# An antibody Fv against the endoribonuclease YbeY

The surface covered by this antibody fragment was a stretch of β-strands, with adjoining loops and a flanking helix, on endoribonuclease YbeY from the Parcubacteria group. Nothing was assayed: every structure and every effect on binding was predicted by a model.

Target sequence: MKGTILHTPKNISFAKRIVKCLPQAIAKRLPAEISVVSVSTAESRALNRRYRKKNTATNVLSFRYSKEYGEILVCPAVIRAEAKAQGHSFEYQMTWMIVHGMLHLSGVHHEQSALAEKKFSRVEQEILEQFRNGPPRHHHRR

Starting binder: VH: EVQLVQSGAEVKKPGASVKVSCKASGYTFTSYLMHWVRQAPGQGLEWMGRISIYSGRTNYAQKFQGRVTMTRDTSISTAYMELSRLRSDDTAVYYCARDPLFYWGQGTLVTVSS VL: QSVLTQPPSVSEAPRQRVTISCSGSSSNFGNSLVHWYQQLPGKAPKLLIYYDPLRAAGVSDRFSGSKSGTSASLAISGLQSEDEADYYCAAPDSDKPHMVFGGGTKLTVL

A model of the two together, with the target as the first chain:
Amino acid sequence: MKGTILHTPKNISFAKRIVKCLPQAIAKRLPAEISVVSVSTAESRALNRRYRKKNTATNVLSFRYSKEYGEILVCPAVIRAEAKAQGHSFEYQMTWMIVHGMLHLSGVHHEQSALAEKKFSRVEQEILEQFRNGPPRHHHRR
Amino acid sequence: EVQLVQSGAEVKKPGASVKVSCKASGYTFTSYLMHWVRQAPGQGLEWMGRISIYSGRTNYAQKFQGRVTMTRDTSISTAYMELSRLRSDDTAVYYCARDPLFYWGQGTLVTVSS
Amino acid sequence: QSVLTQPPSVSEAPRQRVTISCSGSSSNFGNSLVHWYQQLPGKAPKLLIYYDPLRAAGVSDRFSGSKSGTSASLAISGLQSEDEADYYCAAPDSDKPHMVFGGGTKLTVL
Repeated sequence: MKGTILHTPKNISFAKRIVKCLPQAIAKRLPAEISVVSVSTAESRALNRRYRKKNTATNVLSFRYSKEYGEILVCPAVIRAEAKAQGHSFEYQMTWMIVHGMLHLSGVHHEQSALAEKKFSRVEQEILEQFRNGPPRHHHRR
Repeated sequence: EVQLVQSGAEVKKPGASVKVSCKASGYTFTSYLMHWVRQAPGQGLEWMGRISIYSGRTNYAQKFQGRVTMTRDTSISTAYMELSRLRSDDTAVYYCARDPLFYWGQGTLVTVSS
Repeated sequence: QSVLTQPPSVSEAPRQRVTISCSGSSSNFGNSLVHWYQQLPGKAPKLLIYYDPLRAAGVSDRFSGSKSGTSASLAISGLQSEDEADYYCAAPDSDKPHMVFGGGTKLTVL
């Protein structure tokens, strides 16, 4: 079974194992390959202004090009500031933003209703919980 | 600084194979994809294929399927493109380019003539 | 297969403004971010614009990129003779995991 390949810069390589934490319903809808791209605050602001009509930097933007390829653009400066404000490690916050981008790339929408938003957040939380705990490292998968 | 340094120009006869190398520096080689793009004299850019450096997974343009092989050696941060059964219309400059396509190698001229 | 169409050539006088178009044939082109490359004679392509409006490091603000629907544009203001080059747009394909290049536009500064 082929899984999604997640390409990351070196300083975000800790997030690669998140693909193993995805529910199958999400994983099967992801593009076959996803690149995580770091952008500056100026770049994030320019893109957010272009696509969201907001003249401010944002933590994450995602773009699905095809069933084979998508990109998740992260702004580490914004994510670091938000991590500090929320009492999270940078690694946890970055992983959360990548999960958020992956859910969008899988076609999960949350703005249609309060119920859709609640489901989106629940799926996010389940994935992050699996990532934080990790699969058991058994002697043979004990 | 990101650099992609390609092997030198080659002259080949029809029916032969060529293997072009692309040595990467200034970044984590395994964190990116590598594309190969060629340009025949006086012509535009033609995408040949790509390789995921981490996994080794490849995707080739249909035109080159069966004649092109893209590989890498992560121990020396080098990508390779091999094109077999060369013909005169394979004469071109061959480029490696890192995905996102922000950085290009200097190009390698391959001339196919009898 | 996606196809990116560029005019084969454009020309304009020094210090004027020129726009080079890049039109996609697929509705999914509207969701693709476009890159622009400059190729000087005998040189490898050089990144000018990426992800639609972003300017590469060291590129003059005379170069700007935009995209609307299935059409992207590279604008060059204050044209100089050193801007004479071939210009290519590129975007991810809508069907397969590969890049699509436009046919290229030769810019002449008269």

Numbering is sequential along each chain, and residues without a VH or VL label belong to the target. Initially, VH lay over Ile5, His7, Thr8 and Tyr69. VL covered strand residues Val37, Phe63, Tyr65, Glu71 and Leu73, and helix residues Glu43, Leu47, Arg50 and Tyr51.

## The VL loops and the aromatic face

The predicted effect of the first candidate's substitutions, VH N59F and VL P97K, was much weaker binding. VL Pro97 had rested against Glu68, while VH Asn59 had no lasting partner. Although lysine might seem to suit a glutamate, the altered binder could not be placed reliably, and neither substitution could be blamed alone. The starting design remained the baseline.

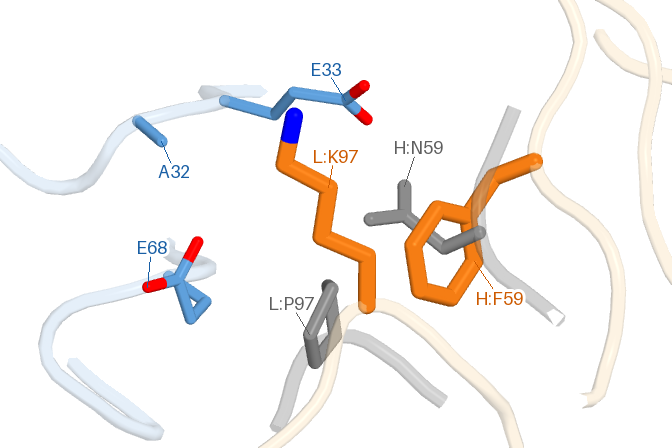
VL P97K and VH N59F near Ala32, Glu33 and Glu68, with old side chains gray, new ones orange and target residues blue. Here and below, any dashes link polar atoms that lie close in one sampled model; a bond that most other predictions lack is treated as absent in the text.

VL P92I was predicted to make the binder hold the target far less well. This CDR-L3 proline had lain against Tyr65, and with isoleucine no dependable binding geometry emerged. Proline restrains the backbone and fits compactly against aromatic rings, so a branched replacement may have disturbed either the loop or the fit.

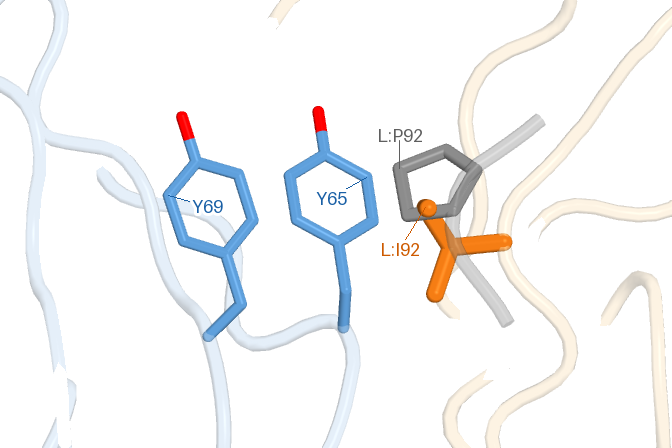
VL P92I beside Tyr65 and Tyr69.

For VL L33A with VL P92L, the model reported severely impaired binding. VL Leu33, in CDR-L1, had nestled among the target's Tyr51, Phe63 and Tyr65, sharing the last with VL Pro92. Both substitutions thus altered the cover of one aromatic patch, and the complex became too uncertain to describe.

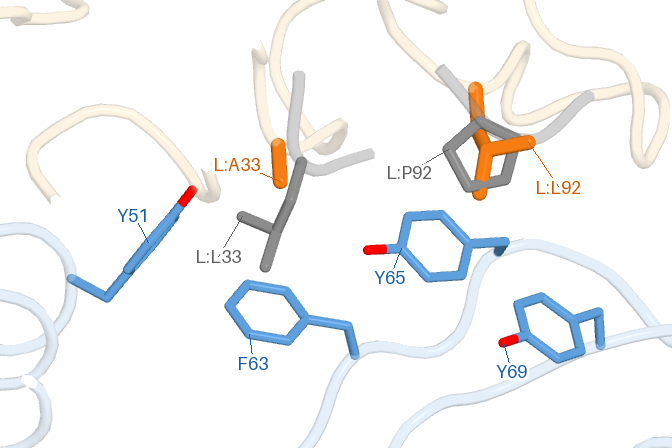
VL L33A and VL P92L with the target's Tyr51, Phe63, Tyr65 and Tyr69.

Carrying VH T28V, VL Y51F and VL S94T, the binder was expected to bind far worse than the baseline. VL Tyr51, in CDR-L2, had lain against Val37, Glu71 and Leu73 and hydrogen-bonded to Glu71. VH Thr28 had only grazed Lys10, and VL Ser94 had grazed Tyr65 and Ser66. Loss of the tyrosine hydroxyl was a plausible cause, but it was not tested alone, and no trustworthy structure resulted.

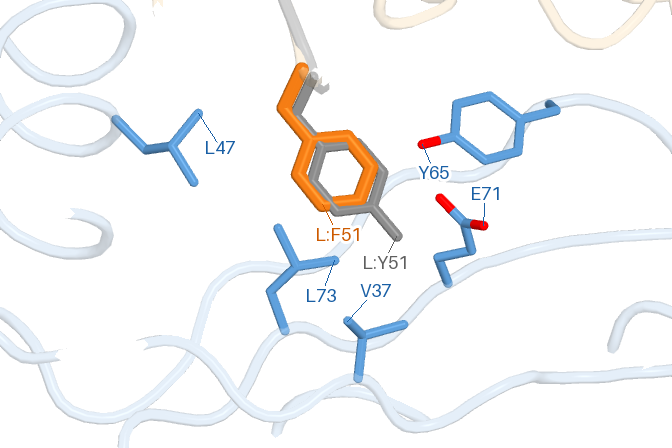
VL Y51F among Val37, Leu47, Tyr65, Glu71 and Leu73.

Relative to the baseline, VL L33A alone made the modelled interaction much weaker. The binder's position was again unresolved, this time with VL Pro92 intact. Alanine's methyl group was probably too small to fill the space among the aromatic rings.

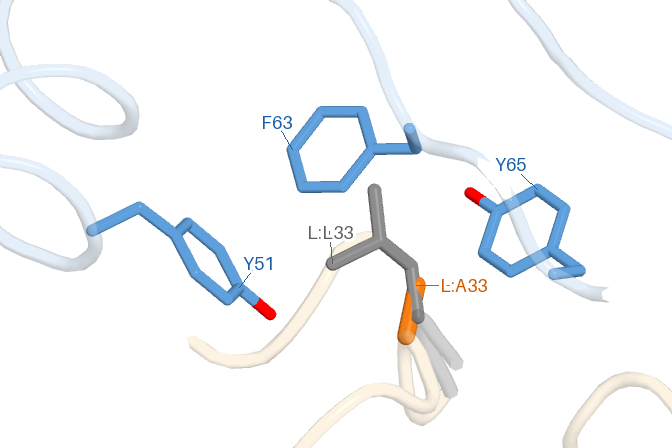
VL L33A facing the target's Tyr51, Phe63 and Tyr65.

## The CDR-L3 rim and the VH loops

Once VL K96L was made, the predicted interaction was strengthened, and this candidate became the baseline. Leucine, like lysine, merely brushed Ser66, so local contacts did not explain the gain. Elsewhere, VH Ser52 acquired a hydrogen bond to Glu33 and VH Pro100 settled against Ser35 and Val37, suggesting a small shift in how the Fv sat.

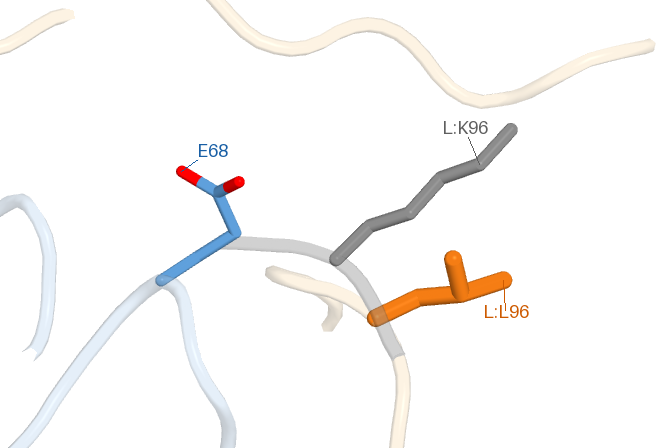
VL K96L near Glu68.

The expected effect of VL S94R was weaker binding, and it was not kept. Arginine made the same glancing contact with Tyr65 and Ser66 as serine, and VH Arg57 even gained a salt bridge to Glu33. The contacts left the decline unexplained.

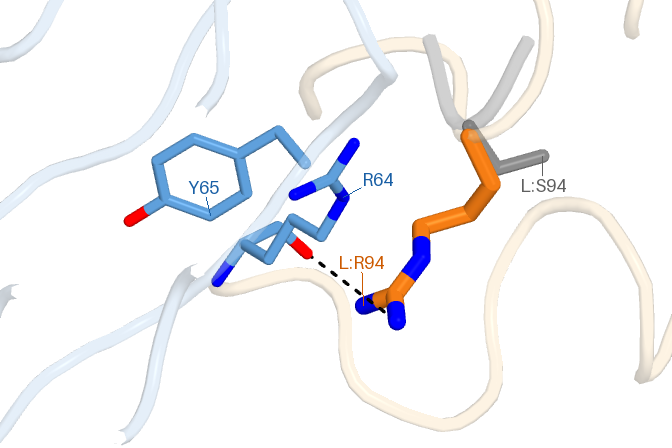
VL S94R beside Arg64 and Tyr65.

Together, VH L33M, VL P53T and VL D95Q were predicted to make the binder bind better, and all three entered the baseline. In CDR-H1, methionine kept leucine's contacts with His7 and Tyr69, and its flexible chain may have fitted those rings more easily. VL Thr53 lost the proline's faint contact with Leu47, while VL Gln95 skimmed Ser66 as aspartate had. VH Arg57 gained contact with Ile5 and a hydrogen bond to the Gly3 backbone, whereas VL Leu54 left Leu47. No single substitution could be credited.

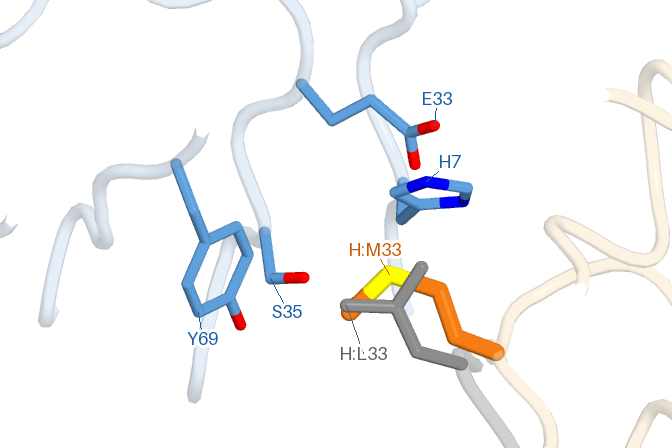
VH L33M with His7, Glu33, Ser35 and Tyr69.

For VH R50K, VH R57N and VL P92G, the model reported impaired binding, and the baseline stood. VH Arg50 had formed a salt bridge with Glu33, which lysine scarcely reached despite its equal charge. VH Arg57 had stretched along Lys2 and Ile5 and hydrogen-bonded to the backbones of Gly3 and Ala32; the shorter asparagine only grazed Lys2 and Ile5. VL Gly92 retained little of the proline's contact with Tyr65. Any of these losses could have outweighed the new hydrogen bonds from VL Lys67 to the target's Tyr51 and from the VL Leu96 backbone to Ser66.

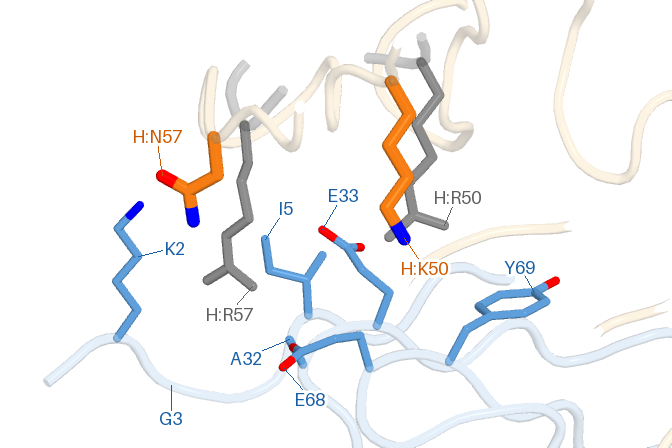
VH R57N and VH R50K with Lys2, Gly3, Ile5, Ala32, Glu33, Glu68 and Tyr69.

Carrying VH S31Q and VH S55T, the next candidate was expected to bind worse than the baseline and was set aside. VH Ser31 had hydrogen-bonded to the Thr8 backbone, whereas glutamine, perhaps too long for that geometry, only brushed Thr8 and Pro9. VH Thr55 stayed against Ile5, but nearby VH Arg57 lost its bond to the Ala32 backbone. Either substitution might have been responsible.

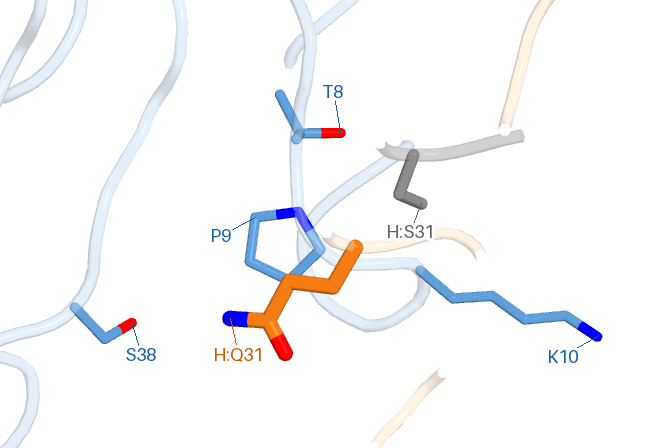
VH S31Q near Thr8, Pro9, Lys10 and Ser38.

## The central strands and their margins

Relative to the baseline, VL Y51Q made the computed interaction far weaker. The tyrosine had contacted Val37, Leu47, Glu71 and Leu73 while hydrogen-bonding to Glu71; with glutamine, no credible placement was found. Glutamine can donate a hydrogen bond but lacks a broad nonpolar face. Taken with the earlier phenylalanine candidate, this suggested that the site favored the ring and possibly the hydroxyl too.

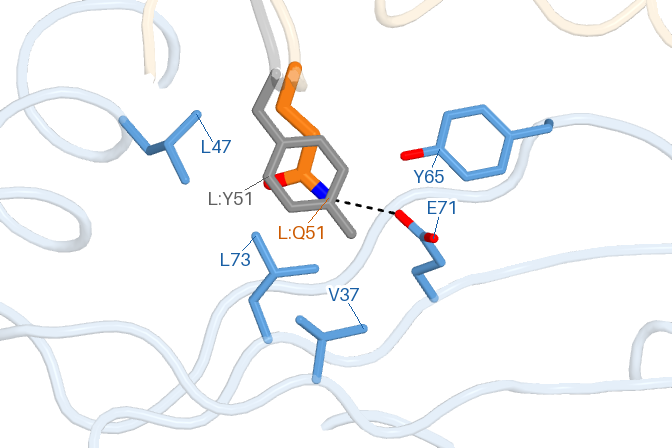
VL Y51Q among Val37, Leu47, Tyr65, Glu71 and Leu73.

Once VL L33I was made, the predicted interaction was severely undermined. Isoleucine still met Phe63 and Tyr65 but lost the target's Tyr51. VL Leu54 regained Leu47, yet VH Arg57 lost its bond to Gly3 and VH Pro100 withdrew from Ser35 and Val37. Since both alanine and isoleucine fared badly, the patch appeared to select leucine's shape as well as its hydrophobicity.

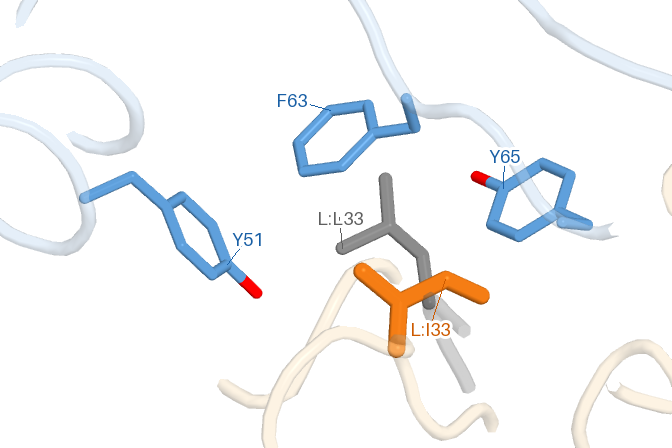
VL L33I facing the target's Tyr51, Phe63 and Tyr65.

The predicted effect of VH D99N was stronger binding, and it joined the baseline. In CDR-H3, the aspartate had held a negative charge close to Glu71. Asparagine, similar in size but neutral, hydrogen-bonded to Ser35 and Tyr69. VL Tyr50 and VL Leu54 gained packing against Glu43 and Leu47 respectively, although VH Pro100 lost Ser35 and Val37, and VL Tyr51 lost Val37. Relief of repulsion, together with the new bonds, probably accounted for the gain.

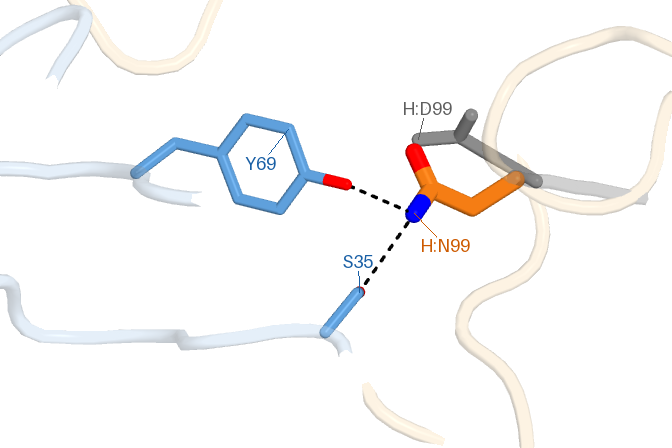
VH D99N beside Ser35 and Tyr69.

VL H98R was predicted to leave the binder's hold on the target about the same, and it was not adopted. Neither histidine nor arginine made persistent contact with the target, which may explain why this CDR-L3 position tolerated the charge.

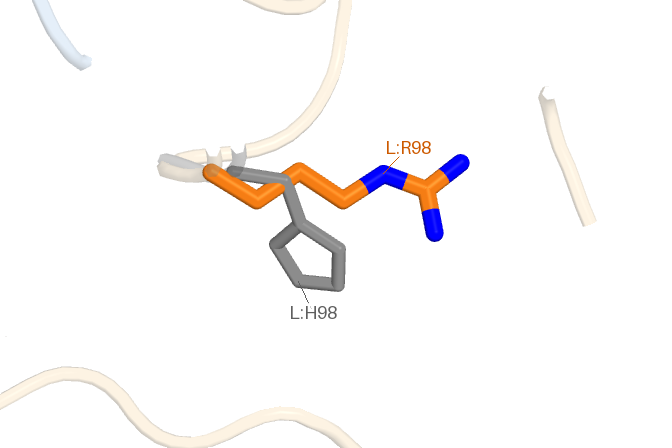
VL H98R, with no target residue close enough to be drawn.

For VH S55A with VL M99W, the model reported improved binding, and both were retained. Alanine kept serine's contact with Ile5 while offering that hydrocarbon side chain a less polar neighbor. VL Trp99 just reached Tyr69, where methionine had made no regular contact. Either modest change could have helped.

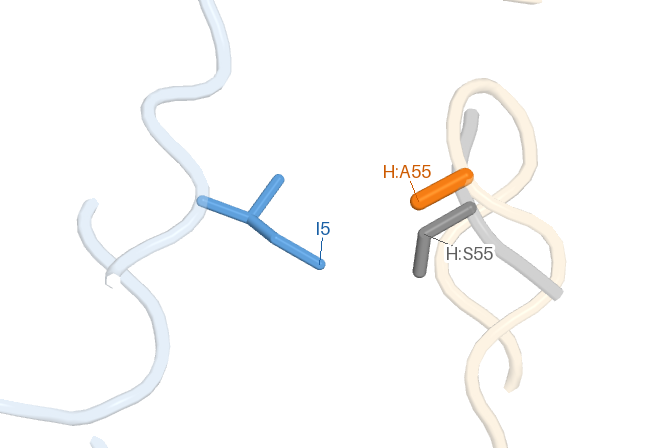
VH S55A against Ile5.

## The interface as a whole

That last candidate was the best overall, with a confidently modelled interface and far better predicted binding than the starting design. It carried VH L33M, S55A and D99N, and VL P53T, D95Q, K96L and M99W.

Final binder: VH: EVQLVQSGAEVKKPGASVKVSCKASGYTFTSYMMHWVRQAPGQGLEWMGRISIYAGRTNYAQKFQGRVTMTRDTSISTAYMELSRLRSDDTAVYYCARNPLFYWGQGTLVTVSS VL: QSVLTQPPSVSEAPRQRVTISCSGSSSNFGNSLVHWYQQLPGKAPKLLIYYDTLRAAGVSDRFSGSKSGTSASLAISGLQSEDEADYYCAAPDSQLPHWVFGGGTKLTVL

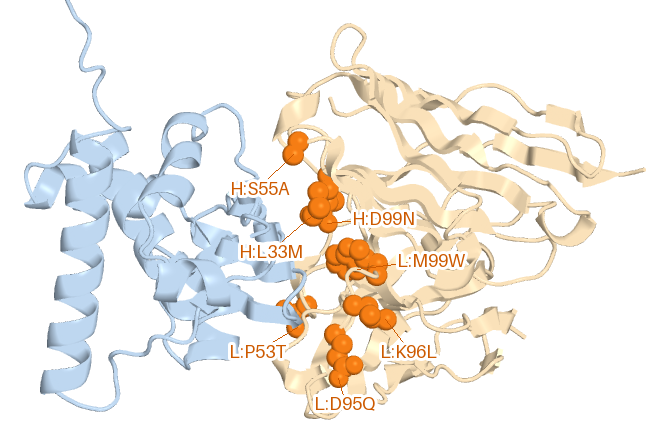
The whole final complex, with the target pale blue, the binder pale orange and side chains that differ from the start as orange spheres.

The predictions favored a closely fitted VL core: leucine at VL 33 among the target's Tyr51, Phe63 and Tyr65, proline at VL 92 against Tyr65, and tyrosine at VL 51, packing against Leu47 and Leu73 while bonding to Glu71. At VH 99 they favored a neutral amide able to bond to Ser35 and Tyr69, and at the rim position VL 96, leucine over lysine for reasons that remained unclear.

Less certainly, because these positions changed only in combination, they favored arginines at VH 50 and VH 57 reaching Glu33 and the target backbone, serine at VH 31 beside Thr8, methionine at VH 33 against His7 and Tyr69, and alanine at VH 55 against Ile5. They argued against negative charge near Glu71, arginine at VL 94, and shrinking or reshaping the VL core, even by a step as conservative as leucine to isoleucine.